Side-chain changes at a nanobody interface with a MarR family regulator

The site on this target, a MarR family transcriptional regulator from Xanthomonadaceae, is a largely helical surface where small and medium nonpolar side chains lie beside a tyrosine and charges of both signs. A binder has to cover the nonpolar part while accommodating the polar groups around it. All structures and binding effects described here come from computation rather than experiment.

Target sequence: MAFKRHPSELAKFIQNAKGENCVRARLWYAMRVLRSFTVSDLLAVAEIENRRTTSSFLNTLARAGFLVARRGNRGRREETSFRLARNSGPQCPAVLRNGAAVWDFNTNTEHPVK

Starting nanobody: QVQLQESGGGLVQAGGSLRLSCAASAALSPNYDVGWYRQAPGKERAAAAAAFSPRRTYAADSVKGRFTISRDNAKNTVYLQMNSLKPEDTAVYYCAAGDPSEGEFEYWGQGTQVTVSS

A model of the two together, with the target as the first chain:
């Protein structure tokens, strides 16, 4: 069932994403260039220190169908790897404030987080 | 418009080394990012190493410590030094470059074959 979105949610989404635009834009660019990556790869390439926030963003994108996650072998201490599945364009997707969906600025579509 | 041309590929024994060169037909902006991608038979093209302006580099886990990307802006050339080569490094290697503001690498070479024998 498609997520219904209120006009006020878009305005809030823009406001809440302002402080994160540079960070998440750097992450998205790295994802598009690398196509397959771990959180550690992205932290290094994008010069980002906050692992938890980066991991949360990737997991949210995966649950919305932008990435496919493959759990690492814990016996070998491997990180979860991600592969870019939905690569609609250069504009970074954004998480709606309630965490229920991801907005794709390249296609102006909403994708539910499952 | 920039054209990229790879050279330096060939046949090499496992444990050996090769240095790939990627000549650009015109000066690349110092702000451009550059990378080497490889495609083995039956596999998707994947990033092997990349240099992100001004000084960050990436290498895939499978080549870390063995492959080094470098760039000579005066010569408009990007290099990939490949050491301790393994048969699984056998692939066509592509040079790529682009302006980060475009969100992708827009210039690509035709590729050069690297074959590592056991």
């Amino acid at each position: 069932m498609a997520f219904k979105r209120h006009p006020s949610e878009l305005a809030k989404f823009i406001q809440n994403a302002k402080g994160e635009n540079c960070v998440r834009a750097r992450l998205w660019y790295a994802m598009r260039v690398l196509r397959s990556f771990t959180v550690s790869d992205l932290l290094a390439v994008a010069e980002i220190e906050n692992r938890r926030t980066t991991s949360s963003f990737l997991n949210t994108l995966a649950r919305a169908g932008f990435l496919v996650a493959r759990r690492g072998n814990r016996g070998r201490r491997e990180e979860t790897s991600f592969r870019l599945a939905r690569n609609s364009g250069p504009q970074c997707p954004a998480v709606l404030r309630n965490g229920a969906a991801v907005w794709d600025f390249n296609t102006n579509t909403e994708h539910p987080v499952k | 418009q920039v054209q990229l041309q790879e050279s330096g590929g060939g046949l090499v024994q496992a444990g050996g080394s090769l240095r790939l060169s990627c000549a650009a037909s015109a000066a690349l902006s110092p702000n451009y990012d550059v990378g080497w991608y490889r495609q083995a038979p039956g596999k998707e093209r994947a990033a092997a190493a990349a240099a992100f302006s001004p000084r960050r580099t990436y290498a895939a886990d499978s080549v870390k410590g063995r492959f080094t990307i470098s760039r000579d802006n005066a010569k408009n050339t990007v290099y990939l030094q490949m050491n301790s080569l393994k048969p699984e490094d056998t692939a066509v290697y592509y040079c790529a470059a682009g302006d980060p503001s475009e969100g992708e690498f827009e210039y690509w070479g035709q590729g050069t074959q690297v074959t590592v024998s056991s």

Numbering is sequential along each chain, with no antibody scheme applied. Every change is made in the nanobody, and each mutant is built on the best design so far, called the parent.

The first mutant changes P to G at position 100 and G to D at position 103, both in CDR3. P100 rests against target Y29, and the G103 backbone hydrogen-bonds to target R32. Against the parent, the pair likely loses on binding by a wide margin. No reliable bound structure emerges. Exchanging a rigid proline and a flexible glycine together may reshape the loop.

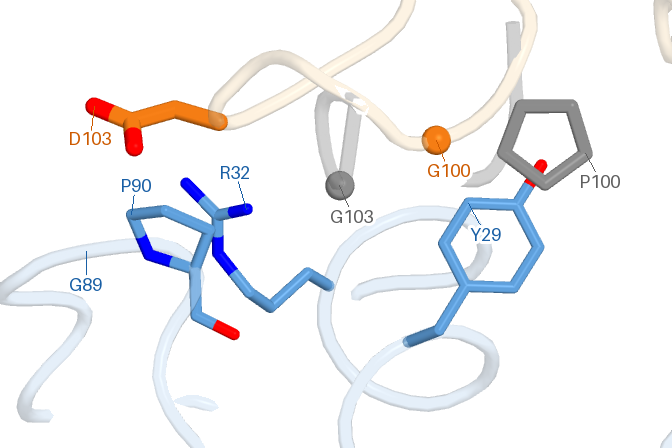
P to G at 100 and G to D at 103, overlaid on the parent's pose near target Y29 and R32, with old side chains gray, new ones orange and target residues blue. In every panel, a dashed line is a polar contact in that particular model; the description keeps to bonds found in a majority of the models.

The next mutant changes D to E at position 33 in CDR1 and Y to D at position 58 in CDR2. D33 hydrogen-bonds to target Y29, while Y58 covers target L34, D41 and V45. Predicted binding comes out far weaker than for the parent, and the nanobody cannot be placed with confidence. Aspartate at 58 would remove an aromatic surface and put a negative charge near target D41, although the change at 33 may also contribute.

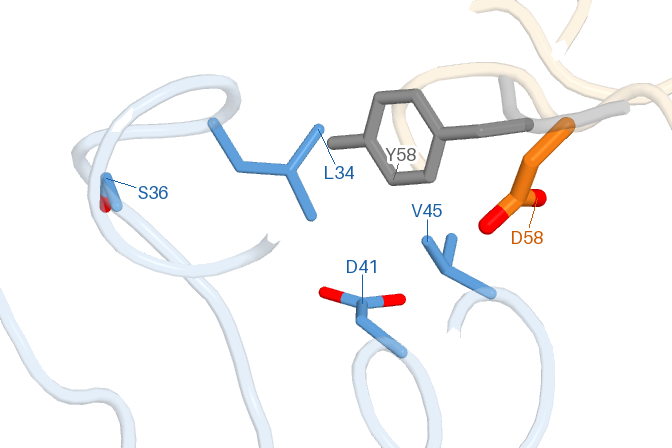
Y to D at 58, overlaid on the parent's pose beside target L34, D41 and V45.

F to W at position 52 enlarges a CDR2 ring that lies against target Y29, V33 and V45. The likely result is much worse binding, with no dependable pose. Because this change stands alone, the loss belongs to it. The space among these target residues probably cannot accommodate an indole.

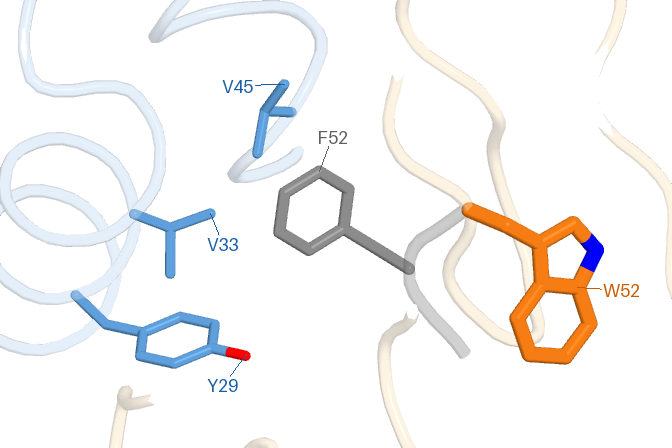
F to W at 52, overlaid on the parent's pose among target Y29, V33 and V45.

F to M at position 52 and Y to K at position 58 replace both CDR2 rings, which together span target Y29, V33, L34, D41 and V45. The substitutions are predicted to reduce affinity sharply, and the complex is left undefined. Lysine could in principle pair with target D41, but two flexible chains probably cover the nonpolar patch less well than two flat rings.

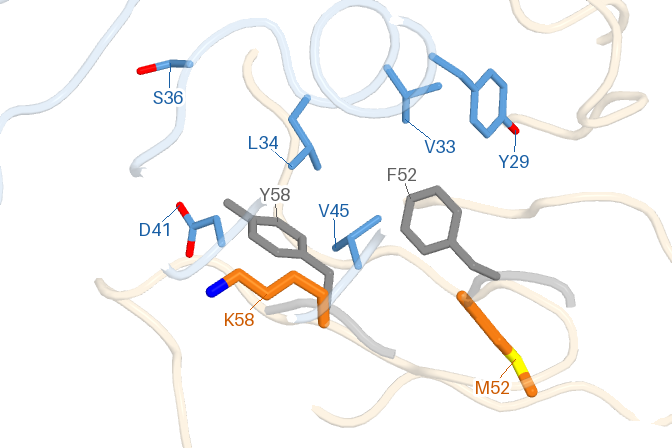
F to M at 52 and Y to K at 58, overlaid on the parent's pose near target Y29, V33, L34, D41 and V45.

R to Y at position 56 is combined with G to D at position 103. In CDR2, R56 hydrogen-bonds to the backbone of target V45 and lies along V45 and E47, while G103 bonds to target R32. This mutant shows greatly reduced binding in the prediction and has no trustworthy pose. Tyrosine removes a positive charge near target E47, but the aspartate is shared with an earlier loss and could be responsible alone.

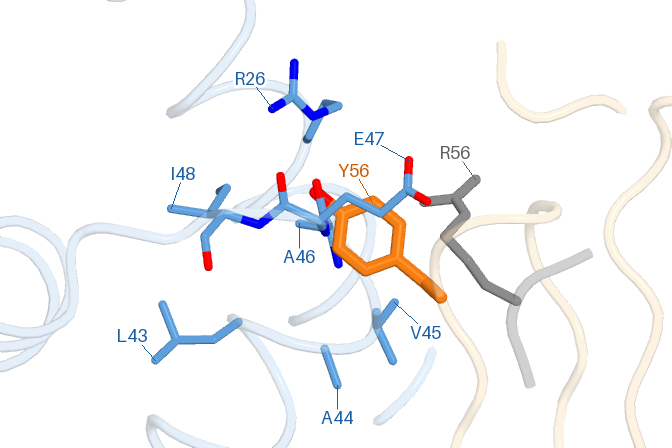
R to Y at 56, overlaid on the parent's pose near target V45 and E47.

Another mutant pairs F to W at position 52 with Y to H at position 58, again altering the rings on either side of target V45. Against the parent, it likely loses heavily, and no convincing complex forms. Tryptophan does this by itself, so the result shows only that histidine does not rescue it.

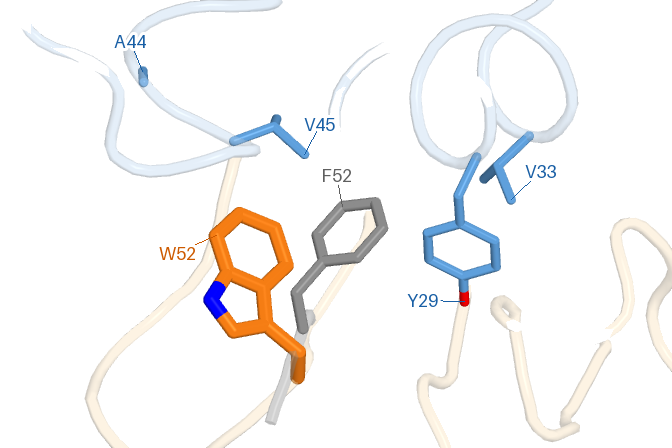
F to W at 52, overlaid on the parent's pose near target Y29, V33 and V45.

Y to A at position 58 removes the ring over target L34, D41 and V45, and G to P at position 103 constrains the backbone that bonds to target R32. Computed binding comes out far weaker, with the pose uncertain. Alanine would leave L34 less covered, while proline restricts the loop and lacks an amide hydrogen. Either could account for the loss.

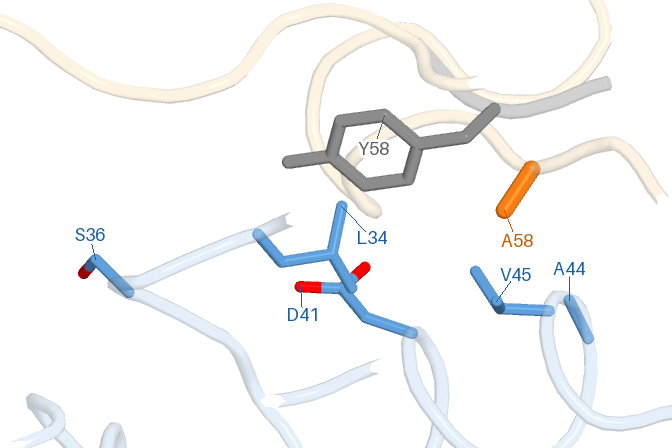
Y to A at 58, with target L34, D41 and V45.

D to G at position 33 gives up the hydrogen bond to target Y29, and T to I at position 57 replaces a CDR2 residue with no lasting target contact. The likely result is better binding, and this mutant becomes the parent. G33 makes no steady contact, I57 grazes target V45, and the nanobody's F52 now also reaches target A30. Removing the aspartate may let that ring settle more closely while isoleucine extends the nonpolar surface, but neither change is tested alone.

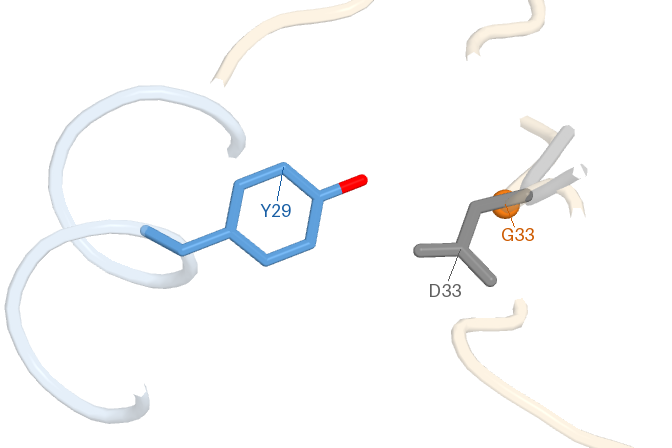
D to G at 33, beside target Y29.

R to N at position 55 is paired with G to A at position 103. In the current parent, R55 of CDR2 forms a salt bridge with target E47, and G103 still bonds to target R32. The substitutions are expected to reduce affinity greatly, and they yield no reliable complex. Asparagine cannot supply the charge pairing, and even a methyl group at 103 may disturb a backbone that lies close to the target.

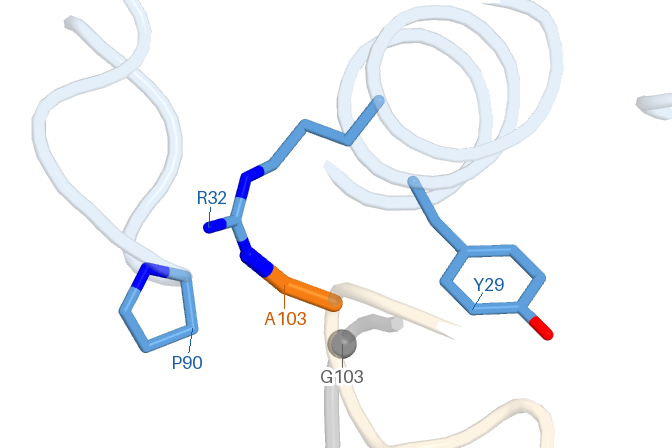
G to A at 103, near target Y29, R32 and P90.

A to N at position 50 alters a CDR2 residue in light contact with target L34, and R to S at position 55 removes the partner of target E47. The mutant shows much reduced binding in the model, without a settled pose. Asparagine may be too large or polar beside the leucine. Both mutants lacking R55 fare badly, which suggests a role for its salt bridge, though each carries a second change.

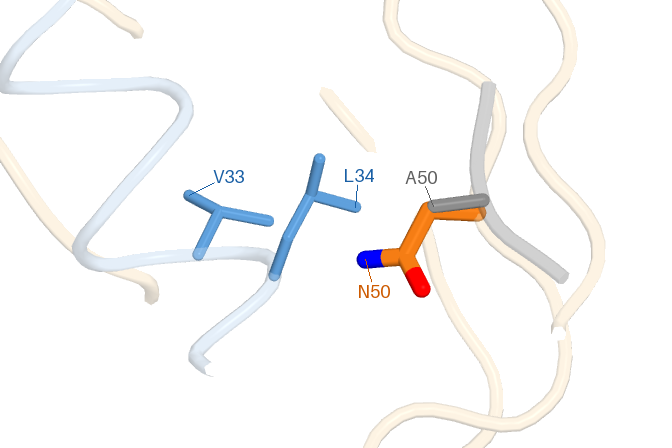
A to N at 50, near target V33 and L34.

R to T at position 56 shortens the side chain along target V45 and E47, and E to G at position 104 removes a CDR3 salt bridge to target R32. Against the parent, the pair likely loses by a large margin. No bound arrangement is well supported, possibly because polar contacts disappear from both edges of the site at once.

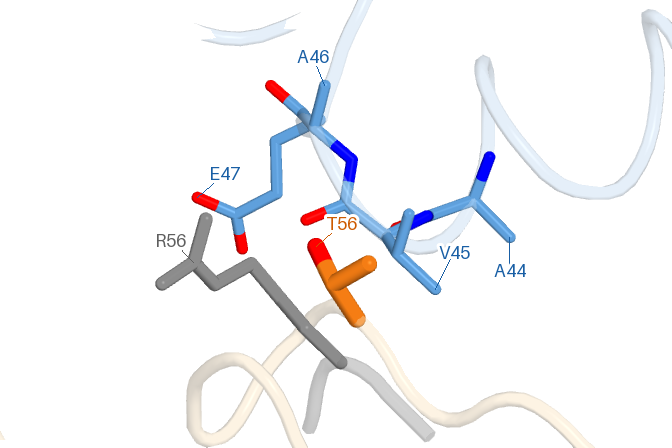
R to T at 56, overlaid on the parent's pose near target V45 and E47.

Y to F at position 58 removes the hydroxyl from the ring against target L34 and D41, and S to K at position 101 changes a CDR3 residue with no regular target contact. Predicted binding comes out stronger than for the parent, and both changes are carried forward. F58 keeps the same partners, and K101 makes no steady contact. The ring evidently suffices at 58, but the contacts do not explain the gain.

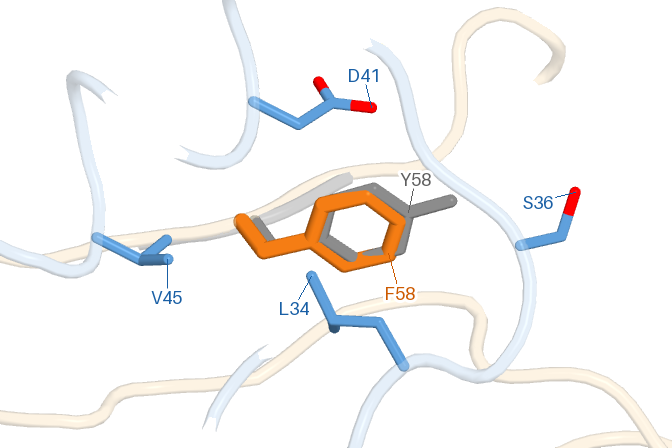
Y to F at 58, with target L34, D41 and V45.

F to V at position 52 is combined with R to P at position 56. F52 now touches target Y29, A30, V33, L34 and V45, while R56 lies along target V45 and E47, close to the like charge of target R26. The likely result is far worse binding, with no credible pose. Any relief of repulsion is probably outweighed, since valine cannot span the same surface and proline may distort CDR2.

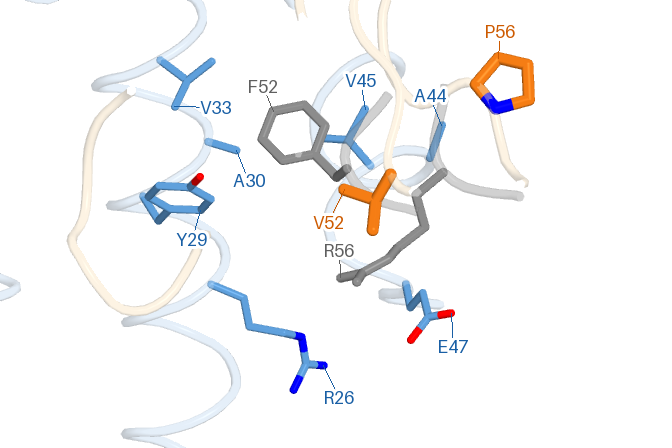
F to V at 52 and R to P at 56, overlaid on the parent's pose near target R26, Y29, V33, V45 and E47.

P to F at position 100 and E to Y at position 102 put two rings into CDR3. P100 sits against target Y29, and E102 only brushes target R32 and P90. The substitutions reduce predicted affinity, and the nanobody shifts position. F100 meets target V33, while Y102 contacts Y29 and P90 and bonds through its backbone to R32. Nanobody residues Y37, A47 and G103 also gain contacts with target V33 or L34. However, F52 loses target Y29 and A30, and R56 no longer lies against V45. The added bulk appears to buy new contacts at the expense of those made by CDR2.

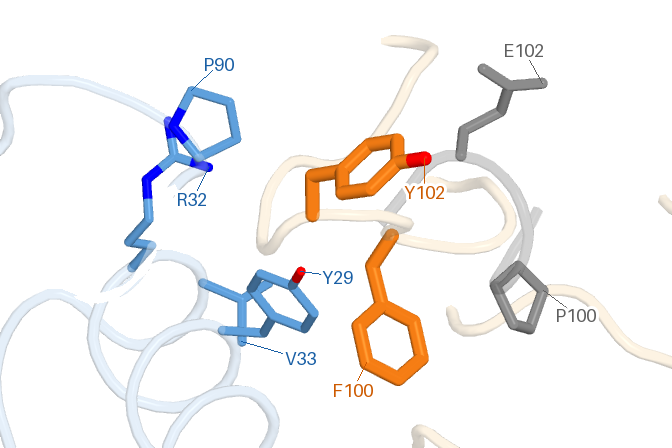
P to F at 100 and E to Y at 102, with the parent overlaid on the new pose near target Y29, R32, V33 and P90.

R to N at position 56 and I to T at position 57 alter neighbours that both touch target V45, the isoleucine only lightly. This mutant shows strongly reduced binding in the prediction. N56 contacts and hydrogen-bonds to target E47, and the nanobody's E102 gains a backbone bond to target R32, but neither new residue holds V45. Uncovering that valine probably costs more than the added bonds return.

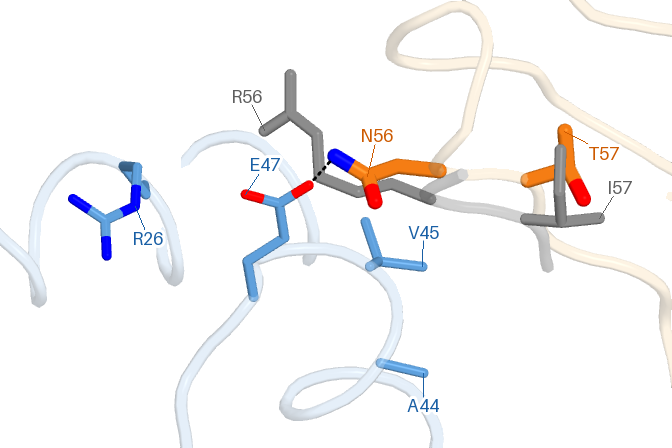
R to N at 56 and I to T at 57, near target R26, A44, V45 and E47.

E to M at position 102 changes the residue skimming target R32 and P90, and F to Y at position 105 adds a hydroxyl to the CDR3 ring on target V33. Against the parent, the pair likely ties on binding, and it is not kept. M102 just reaches P90, and Y105 stays on V33. The parent thus seems to depend little on the charge at 102, and there appears to be room for a hydroxyl at 105.

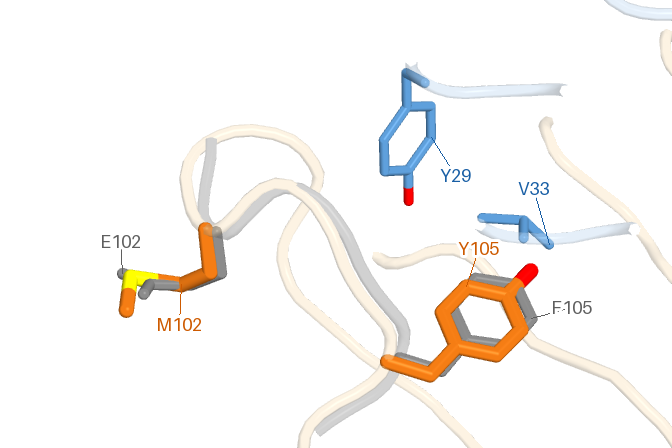
E to M at 102 and F to Y at 105, with target Y29 and V33.

E to D at position 102 shortens the same lightly contacting side chain by one methylene. Computed binding comes out stronger, and this mutant becomes the parent. The D102 backbone now hydrogen-bonds to target R32, while G103 switches from R32 to a backbone-to-backbone bond with target V33. The nanobody's R56 gains a hydrogen bond to target Y29, and K101 comes to rest against that tyrosine. The salt bridge from E104 to target R32 is lost. The benefit belongs to this single change and probably reflects a better seating of CDR3 rather than a direct grip by the carboxylate.

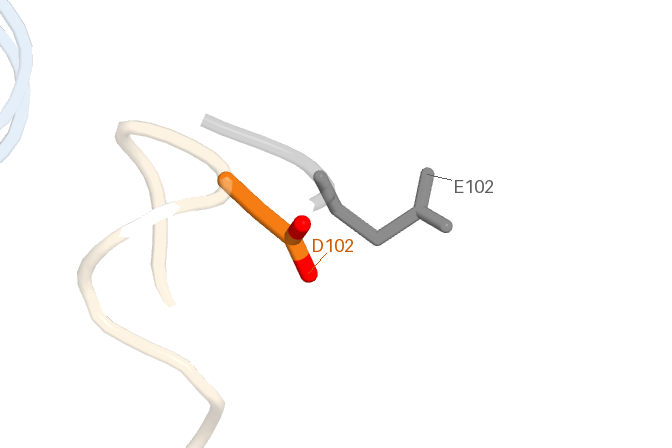
E to D at 102, with no target residue close enough to be drawn.

F to Y at position 52 adds a hydroxyl to the ring among target Y29, A30, V33, L34 and V45, and I to Q at position 57 replaces a slight contact with target A44 and V45. The likely result is much worse binding. Y52 keeps V33, L34 and V45 but loses Y29 and A30, and Q57 has no stable partner. R56 releases target Y29 and no longer lies against V45, and framework K64 loses its salt bridge to target D41. Gains elsewhere, including a salt bridge from nanobody E44 to target R83, do not compensate. The hydroxyl may fit poorly in this nonpolar space, though glutamine could share the blame.

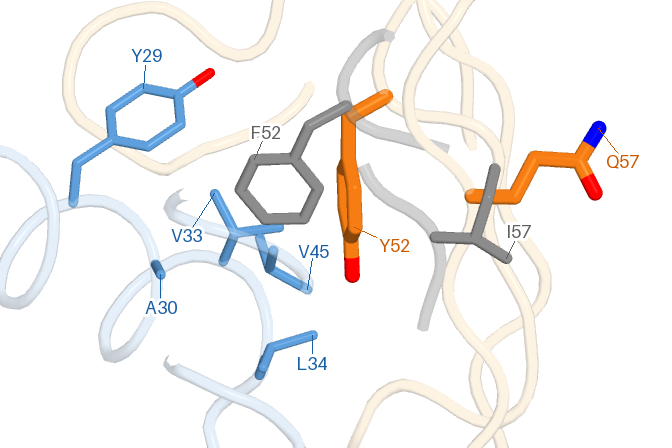
F to Y at 52 and I to Q at 57, with target Y29, A30, V33, L34 and V45.

I to V at position 57 trims the side chain near target A44 and V45, and P to W at position 100 enlarges the one against target Y29. The substitutions are predicted to reduce affinity. V57 makes no lasting contact, while W100 spreads over target Y29, V33 and V45. F52 loses Y29 and A30, and the salt bridge to target E47 passes from R55 to R56. As with phenylalanine at 100, nanobody Y37 and A47 gain contacts, but the large ring seems to compete with F52 for the same surface.

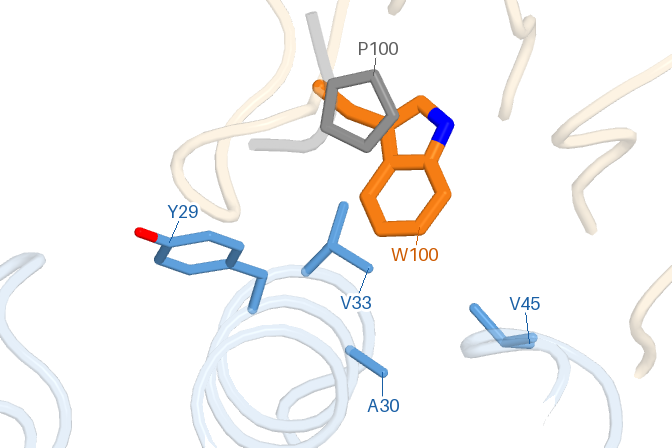
P to W at 100, with target Y29, A30, V33 and V45.

The best design overall carries D to G at position 33, T to I at 57, Y to F at 58, S to K at 101 and E to D at 102. Its interface is modelled with confidence, and its predicted binding is far better than that of the starting nanobody.

Final sequence: QVQLQESGGGLVQAGGSLRLSCAASAALSPNYGVGWYRQAPGKERAAAAAAFSPRRIFAADSVKGRFTISRDNAKNTVYLQMNSLKPEDTAVYYCAAGDPKDGEFEYWGQGTQVTVSS

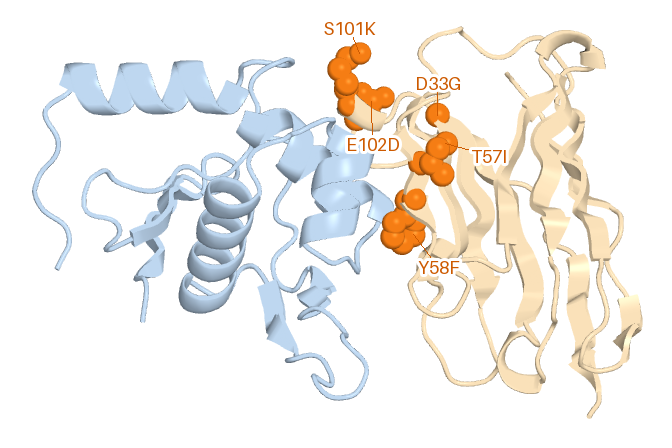
The whole final complex, with the target pale blue, the nanobody pale orange and side chains that differ from the start as orange spheres.

For this target, the predictions favor a close-fitting nonpolar centre. Phenylalanine at nanobody position 52 covers target Y29, A30, V33, L34 and V45. It is supported by a second ring at 58 over L34 and D41, an aromatic at 105 on V33, and isoleucine at 57 near V45. In the framework, A47 touches target L34 and Y37 bonds to the V33 backbone.

Around this centre, the predictions favor long basic side chains, with R55 pairing with target E47, R56 linking target Y29, V45 and E47, and K64 pairing with target D41. K101 lies against target E20 and Y29. CDR3 does best with proline at 100, a short aspartate at 102 and glycine at 103, which present its backbone to target R32 and V33. The best design manages without the original side-chain bonds from positions 33 and 104.

The changes to avoid are tryptophan at 52 and, on the weaker evidence of paired changes, other replacements for that phenylalanine, small or charged residues at 58, large rings at 100, any side chain at 103, and loss of either CDR2 arginine. New contacts are not favored when they pull F52 away from target Y29 and A30.